# Tuning an antibody against a Shewanella antitoxin domain

The target is the antitoxin Xre/MbcA/ParS-like toxin-binding domain-containing protein from Shewanella.

Target sequence: MVIFMTTKDLSACDLLRKACDIYKGDRSLAESLFNSDVPALGNKKPNDLLGSPEGRQQVNELLNKMECGEFS

Starting antibody Fv, with each chain numbered sequentially: VH: QVQLVQSGAEVKKPGASVKVSCKASGYDFTLRALNWVRQAPGQGLEWMGEILPIINISYYDEKFQGRVTMTRDTSISTAYMELSRLRSDDTAVYYCARAVPSQGRSFEYWGQGTTVTVSS VL: DIQMTQSPSFLSASVGDRVTITCRASQSISSYLAWYQQKPEKAPKRLIYKASTLDSGVPSRFSGSGSGTEFTLTISSLQPEDFATYYCQQSYKREATFGQGTKLEIK

A model of the two together, with the target as the first chain:
């Protein structure tokens, strides 16, 4: 049996664009976010996580949480 | 439960400053914009500004520019609004309110309000 | 700044009435409009966001419509607990602005 594992892997560019959308197209705010120590990322900068698929997934999960309301 | 719990009522004299706190719980404080809105007695709602806690950037309505400072302490999930050079027409209830982008940035949760009375 | 104008400012109605409140924006705000209900000495409560999406737990007698510059809030059959002040608010720009409010009173 062949198992195809598809992963949603957004590029660094895609992630920055997604952050821009969160800030209504304000690229400078998105860049500021990516250059900030973020507690939800273990106080790492999003920019420092973009070099690996795992890091990009963490940034994407952060952006998803920032965009949507809580499920309570 | 998402909650925004504000500091208690304040009575101030003209020329003084007031600092109102808003403690958030039930969500990751850094991930949501937090807004300050006030309401003078018998009047409507007036937006004062917002803070983006994750990057510590604040935006103020032009009317309050130069008199308002919005800050936060992420270690205790608390936002602050400080209004200086108070005058009698600053008498109002001050609210903190939370917004998320997916809901059009309108305010889904509000603090209980902090009454600030400015009188000589 | 985007100016929001509500009409009417005061509305007197009876239980069971259909009530419509309008909100006009000074420029297009697409569908970035919310409606709030406020009772005396309480914080506002959001009823509707993005012009027509009902918040969780809000009774279905409330509905919102409109886009661009003209928006309406409708209460299809007024209940005793609906007597309150209602505000519209644009969230198209960072600088949120509210309508002046509509006080809904019992006739």
């Amino acid at each position: 049996m062949v198992i195809f594992m598809t992963t949603k892997d957004l590029s660094a560019c895609d992630l920055l664009r997604k952050a821009c959308d969160i800030y209504k197209g304000d690229r400078s705010l998105a860049e500021s976010l990516f250059n900030s120590d973020v507690p939800a990322l273990g106080n790492k900068k999003p920019n420092d996580l973009l070099g690996s698929p795992e890091g990009r997934q963490q940034v994407n999960e952060l952006l998803n949480k920032m965009e949507c309301g809580e499920f309570s | 439960q998402v909650q925004l719990v504000q500091s208690g009522a304040e009575v101030k004299k003209p020329g003084a400053s007031v600092k109102v706190s808003c403690k958030a719980s039930g969500y990751d404080f850094t991930l949501r914009a937090l807004n300050w809105v006030r309401q003078a007695p018998g009047q409507g709602l007036e937006w004062m500004g917002e803070i983006l806690p994750i990057i510590n950037i604040s935006y103020y309505d032009e009317k309050f520019q130069g008199r308002v400072t919005m800050t936060r302490d992420t270690s205790i999930s608390t936002a602050y609004m400080e209004l200086s050079r108070l005058r009698s027409d600053d008498t109002a209830v001050y609210y903190c309110a939370r917004a998320v982008p997916s809901q059009g940035r309108s305010f889904e949760y509000w603090g209980q309000g902090t009454t600030v009375t400015v009188s000589s | 700044d985007i100016q929001m104008t509500q009409s009417p400012s005061f509305l007197s109605a009876s239980v069971g009435d259909r009530v419509t409140i309008t909100c006009r924006a000074s420029q297009s705000i697409s569908s970035y409009l919310a409606w709030y209900q406020q009772k005396p000495e309480k914080a506002p409560k959001r009823l509707i966001y993005k012009a027509s999406t009902l918040d969780s737990g809000v009774p279905s007698r409330f509905s919102g419509s409109g886009s661009g510059t003209e928006f309406t809030l409708t209460i299809s059959s007024l209940q005793p607990e609906d007597f309150a002040t209602y505000y519209c608010q644009q969230s198209y720009k960072r600088e949120a602005t509210f309508g002046q409010g509509t006080k809904l009173e019992i006739k």

All structures and binding effects here are computed rather than measured, so they may be mistaken.

## CDR-H3 and its neighbors

What happens with VH R105Y? This CDR-H3 arginine hydrogen-bonds to the backbone of target I22 and lies against target K24.

The variant is predicted to bind far better and becomes the best design so far. The tyrosine rests against target I22 and K24 and hydrogen-bonds to the backbone at D21 and I22. The likely benefit is that a neutral ring can sit beside the lysine without the repulsion between two positive charges.

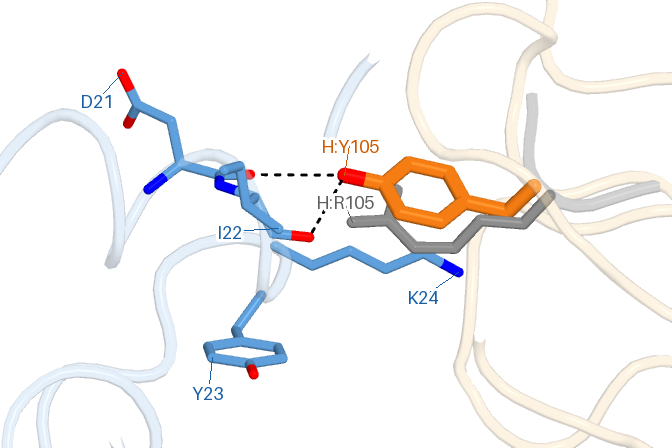
VH R105Y near target D21, I22 and K24, with the old side chain in gray, the new one in orange and target residues in blue. In every panel, a dashed line is a polar contact in that particular model; some don't hold up in repeat predictions, and the text doesn't count them.

How does VH I54L + VH R98H fare? The isoleucine, in CDR-H2, touches target L33, V38 and M66, while the arginine, in CDR-H3, forms a salt bridge with target E70.

The pair scores below the best design so far and is dropped. Leucine reaches the same hydrophobic residues, but histidine has no lasting contact with the target. Either the altered shape or the missing salt bridge could be responsible.

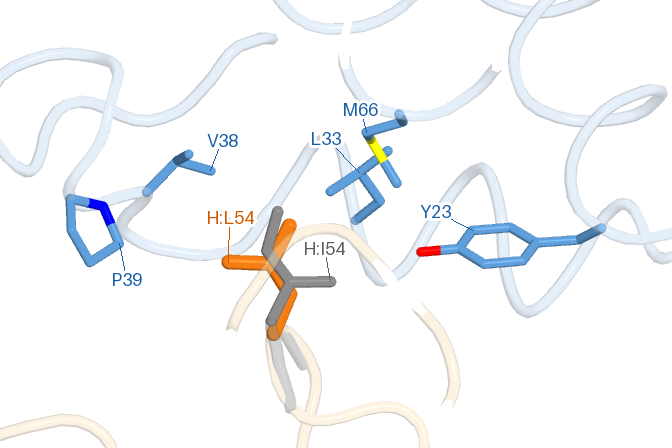
VH I54L beside target L33, V38 and M66.

What about VH R98N alone, which replaces the same partner of target E70?

The score is about the same, and the arginine stays. Asparagine makes no stable target contact, so the salt bridge appears dispensable. That casts suspicion on VH I54L in the previous trial, although histidine and asparagine need not behave alike.

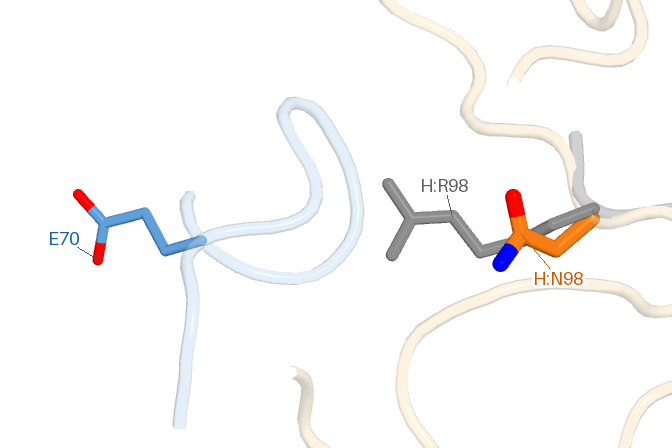
VH R98N with target E70.

What does VH S102G + VL Y92F do? The CDR-H3 serine hydrogen-bonds to the backbone of target E67 and touches C68. The CDR-L3 tyrosine only grazes target K24.

This combination is computed to be highly unfavorable and is set aside. Glycine loses the serine's bonds and merely brushes target I22, while phenylalanine holds no contact. The hydrogen bonds from VH Y105 and VL S91 disappear too. A more flexible CDR-H3 is a plausible cause, but the trial does not separate the mutations.

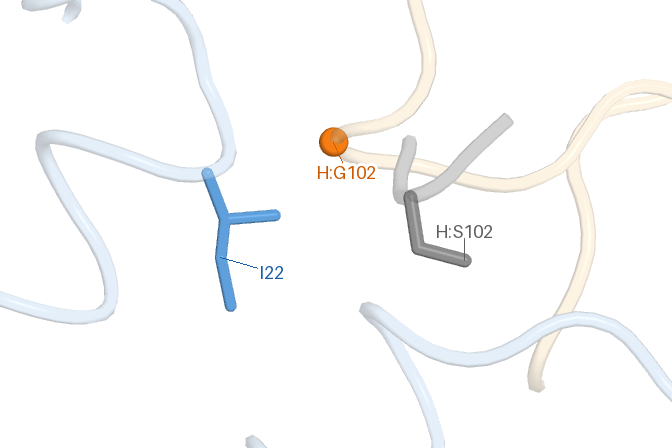
VH S102G near target I22, with the old binder laid onto the new pose.

## Nonpolar contacts in CDR-H2 and CDR-H3

How does the interface respond to VH I55M + VH P101L? The CDR-H2 isoleucine sits against target S32 and L33, and the CDR-H3 proline against target E67.

The variant is predicted to bind far worse and is not kept. Methionine adds a contact with target Y23 and leucine with I22, but VH Y105 loses its bond to target D21. Proline restricts the backbone, so replacing it may unsettle the loop, though either mutation could carry the cost.

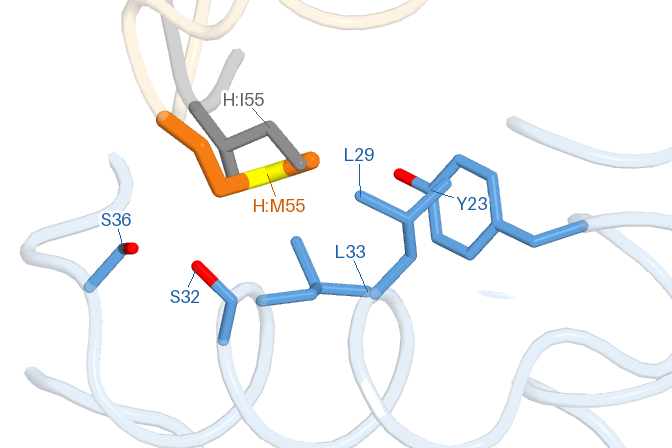
VH I55M among target Y23, S32 and L33.

What if the only mutation is VH I55L, at that same contact with target S32 and L33?

The score hardly moves, and isoleucine is retained. Leucine touches only target L33, and nearby VH I57 loses touch with target L29. This position seems to tolerate some variation in hydrophobic shape.

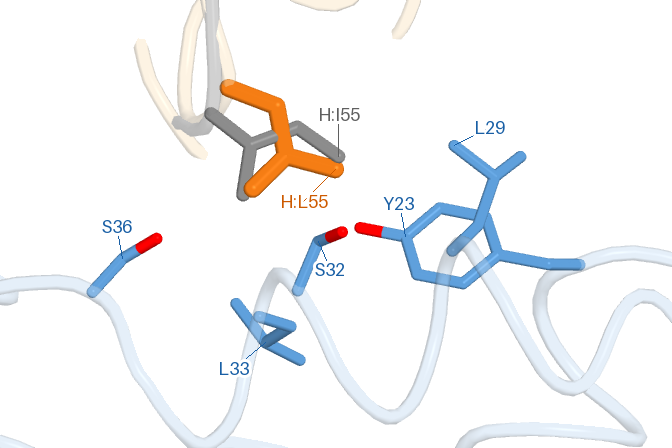
VH I55L near target L29, S32 and L33.

And VH P101Y, which puts an aromatic side chain where proline meets target E67?

By the score it is far inferior to the best design so far. Tyrosine keeps that contact and also reaches target D21 and I22, while VH Y27 loses target E70 and VH R32 loses its bond to target M66. The extra reach probably cannot make up for the loop shape that proline supports.

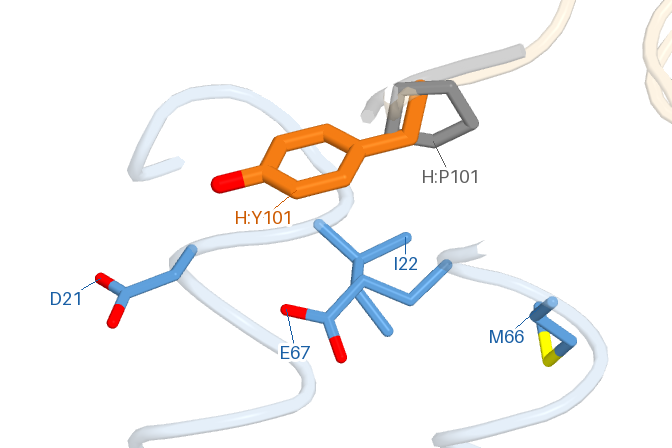
VH P101Y alongside target D21, I22 and E67.

How does VH P101I compare, with an aliphatic replacement for the proline beside target E67?

It scores far below the best design so far, so proline stays. Isoleucine touches target I22 and E67, and nothing is lost elsewhere. The contacts do not explain the drop, which may instead reflect a need for proline's compact, constrained ring.

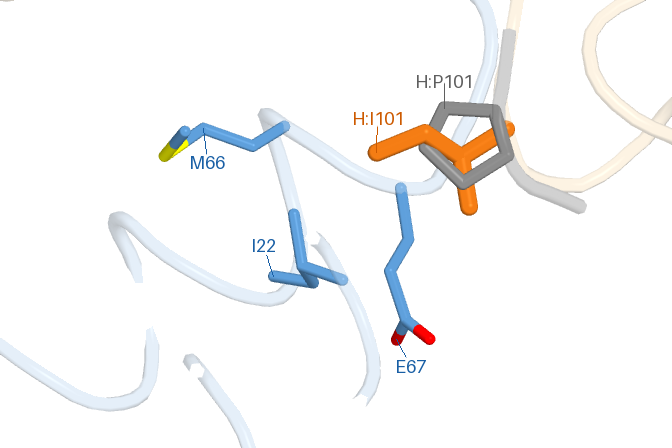
VH P101I next to target I22, M66 and E67.

## CDR-H1

What comes of VH R32L? This arginine forms a salt bridge with target E70 and hydrogen-bonds to the target backbone at K65, M66 and C68.

The mutation is computed to be favorable and joins VH R105Y in the best design so far. Leucine gives up all those polar interactions and simply leans on target M66. A charged group pays a price to shed water at an interface, so a nonpolar neighbor for methionine may be the better bargain.

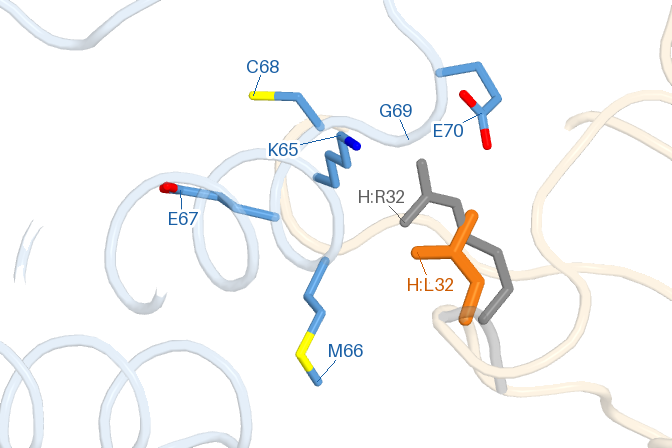
VH R32L facing the target stretch from K65 to E70.

## CDR-H3 and CDR-L3

In this new background, what is the effect of the reversal VH Y105R? The tyrosine touches target K24 and bonds to the backbone of D21 and I22.

The reversal is predicted to bind worse, and tyrosine remains. Arginine makes the same hydrogen bonds but brings its positive charge close to target K24, which also loses a bond to VL K93. VH P101 slips away from target M66. Charge repulsion is again a likely explanation.

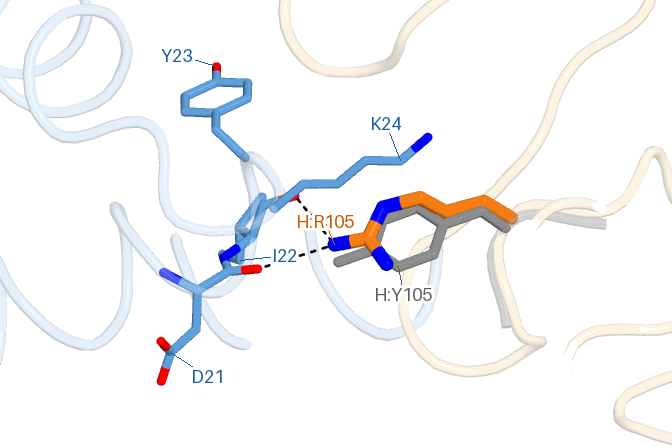
VH Y105R near target D21, I22 and K24.

What does an acidic side chain do nearby, in VL S91D? This CDR-L3 serine uses its backbone to hydrogen-bond to target K24.

The variant scores far below the best design so far and is discarded. Aspartate forms no salt bridge or other lasting target contact. VL K93 loses its bond to target K24, as does VH Y105 to target D21, although CDR-H1 gains contacts with target F71. The carboxylate may disturb the loops without being placed to pair with the lysine.

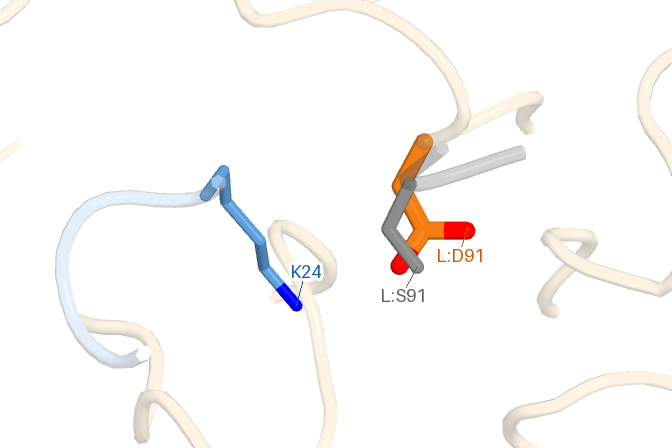
VL S91D with target K24.

What about VH E108D, which shortens a CDR-H3 glutamate that has no regular contact with the target?

Predicted binding is essentially unchanged, and the mutation is not adopted. Aspartate also stays clear of the target, and keeping the charge presumably leaves its surroundings much as they were.

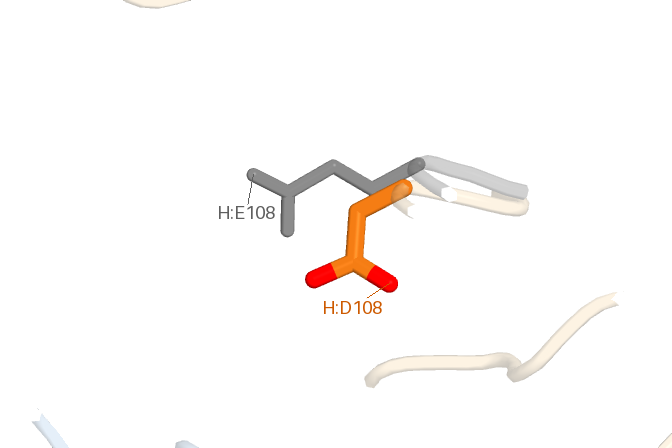
VH E108D, with no target residue close enough to be drawn.

## Around target Y23, K24 and L29

How does VH L52F + VL K93G turn out? The CDR-H2 leucine touches target Y23 and L29, and the backbone of the CDR-L3 lysine bonds to target K24.

The pair is superior by the score, and both mutations enter the best design so far. Each new residue keeps the old contacts. VH I55 now reaches target Y23, and VL R94 bonds to that residue's backbone, though it also nears the like charge of target K24. The ring may fill space better, or removing the lysine may ease repulsion, but neither mutation can be credited alone.

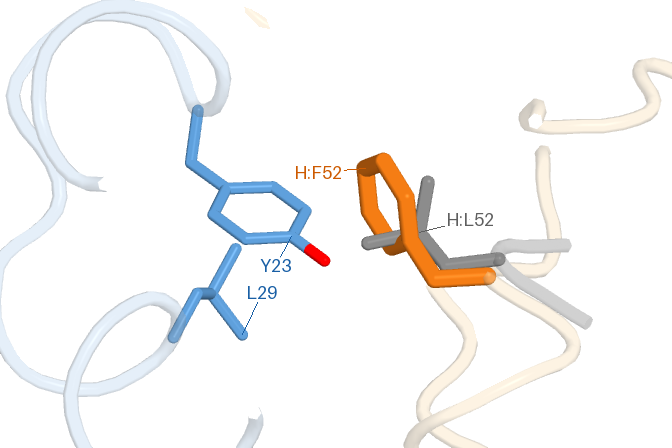
VH L52F against target Y23 and L29.

What happens when VH F52R replaces the ring lying against target Y23 and L29?

This variant is predicted to bind worse, so phenylalanine stays. Arginine keeps target Y23 but loses L29. VL R94 gives up its bond to target Y23, and VH L32 its contact with target G69. A charged group is probably a poor match for this largely nonpolar patch.

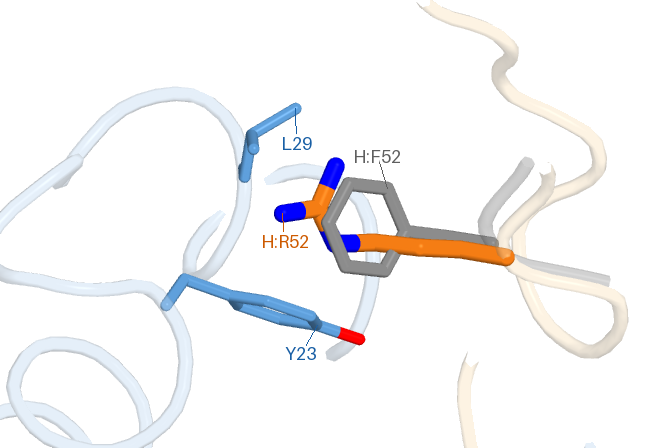
VH F52R beside target Y23 and L29.

Where does VH L32F + VH Y105R land? The leucine touches target M66 and G69. The tyrosine lies against target I22 and K24 and bonds to the backbone at D21 and I22.

It scores below the best design so far, and neither mutation is kept. Phenylalanine adds target K65, while arginine keeps the backbone bonds but no longer nestles against target I22. Its charge beside target K24 is the likelier culprit, given the earlier reversal. The effect of VH L32F alone is unknown.

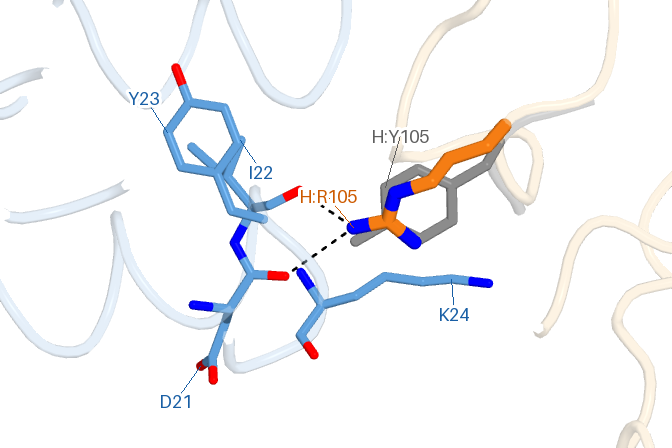
VH Y105R alongside target D21, I22 and K24.

What does VH Y105F do? It removes only the hydroxyl from the tyrosine that bonds to target D21 and I22 and touches K24.

The two designs score about level, and tyrosine is retained. Phenylalanine loses the hydrogen bonds but still lies against target I22 and K24. This suggests that the advantage over arginine comes mainly from the uncharged ring.

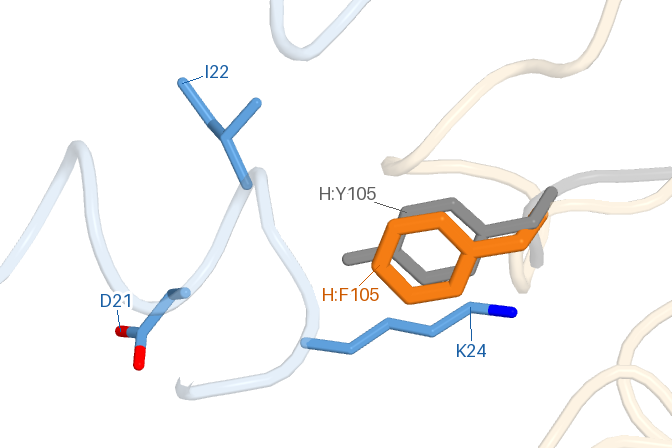
VH Y105F near target D21, I22 and K24.

## Across CDR-H2, CDR-H1 and CDR-L3

How does VH I55V fare, now that the isoleucine touches target Y23, L29, S32 and L33?

It is computed to be roughly neutral and is not carried forward. The shorter valine keeps only target S32 and L33, and VH Y59 loses touch with target L29. As with leucine here, holding on to target L33 may be enough.

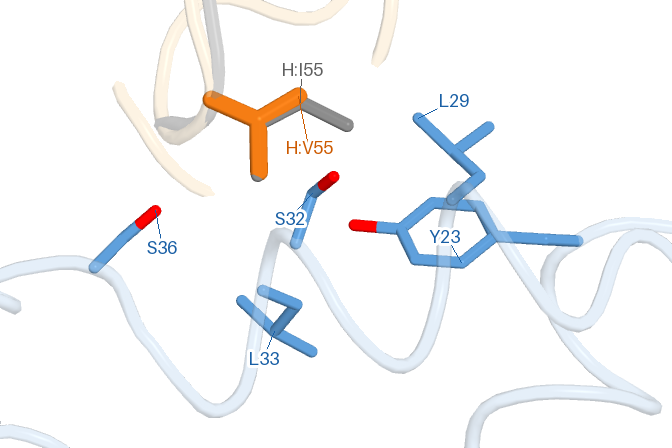
VH I55V among target Y23, L29, S32 and L33.

What follows from VH D28N + VL S91A? The CDR-H1 aspartate just skims target A40, and the serine's backbone bonds to target K24.

Predicted binding stays about the same, and the best design so far stands. Asparagine lightly brushes target E70, while alanine preserves the bond to target K24. That fits a backbone interaction with little need for the serine hydroxyl.

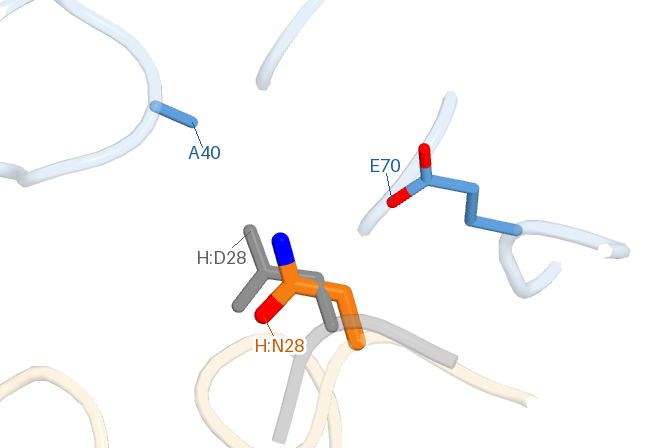
VH D28N with target A40 and E70.

## What the target wants from a binder

The best design overall carries VH R32L + VH L52F + VH R105Y + VL K93G. It is predicted to bind far better than the start, and its interface is modelled with confidence.

Its sequence: VH: QVQLVQSGAEVKKPGASVKVSCKASGYDFTLLALNWVRQAPGQGLEWMGEIFPIINISYYDEKFQGRVTMTRDTSISTAYMELSRLRSDDTAVYYCARAVPSQGYSFEYWGQGTTVTVSS VL: DIQMTQSPSFLSASVGDRVTITCRASQSISSYLAWYQQKPEKAPKRLIYKASTLDSGVPSRFSGSGSGTEFTLTISSLQPEDFATYYCQQSYGREATFGQGTKLEIK

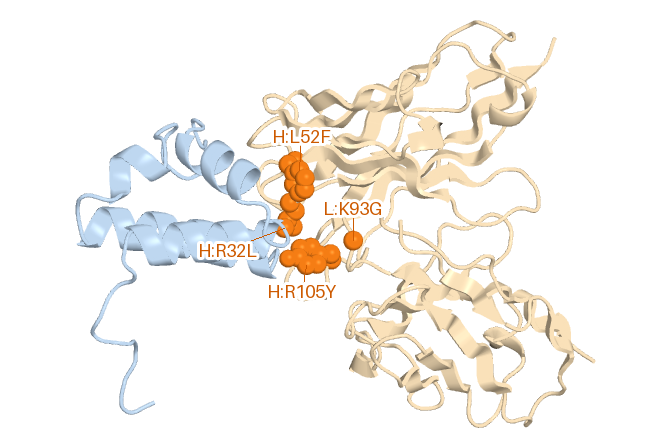
The whole final complex, with the target in pale blue, the binder in pale orange and side chains that differ from the start as orange spheres.

The predictions favor nonpolar side chains against the target's helices. Leucine at VH 32 suits target M66 better than arginine does. CDR-H2 covers target Y23, L29 and L33, with phenylalanine preferred to arginine at VH 52. Isoleucine is the safer choice at VH 54, while VH 55 accepts isoleucine, leucine or valine.

Around target K24, they favor an uncharged aromatic ring at VH 105 and backbone hydrogen bonds from CDR-L3, with serine or alanine at VL 91. The best design also has glycine at VL 93 and a salt bridge from VL R94 to target D26, neither tested alone. Beside target E67, they favor keeping VH P101 and probably the hydrogen-bonding VH S102.

The choices to avoid, by these predictions, are arginine at VH 32, 52 or 105, aspartate at VL 91, and bulkier replacements for VH P101. Salt bridges to target E70 appear optional, and matter less than nonpolar fit and a CDR-H3 that holds its shape.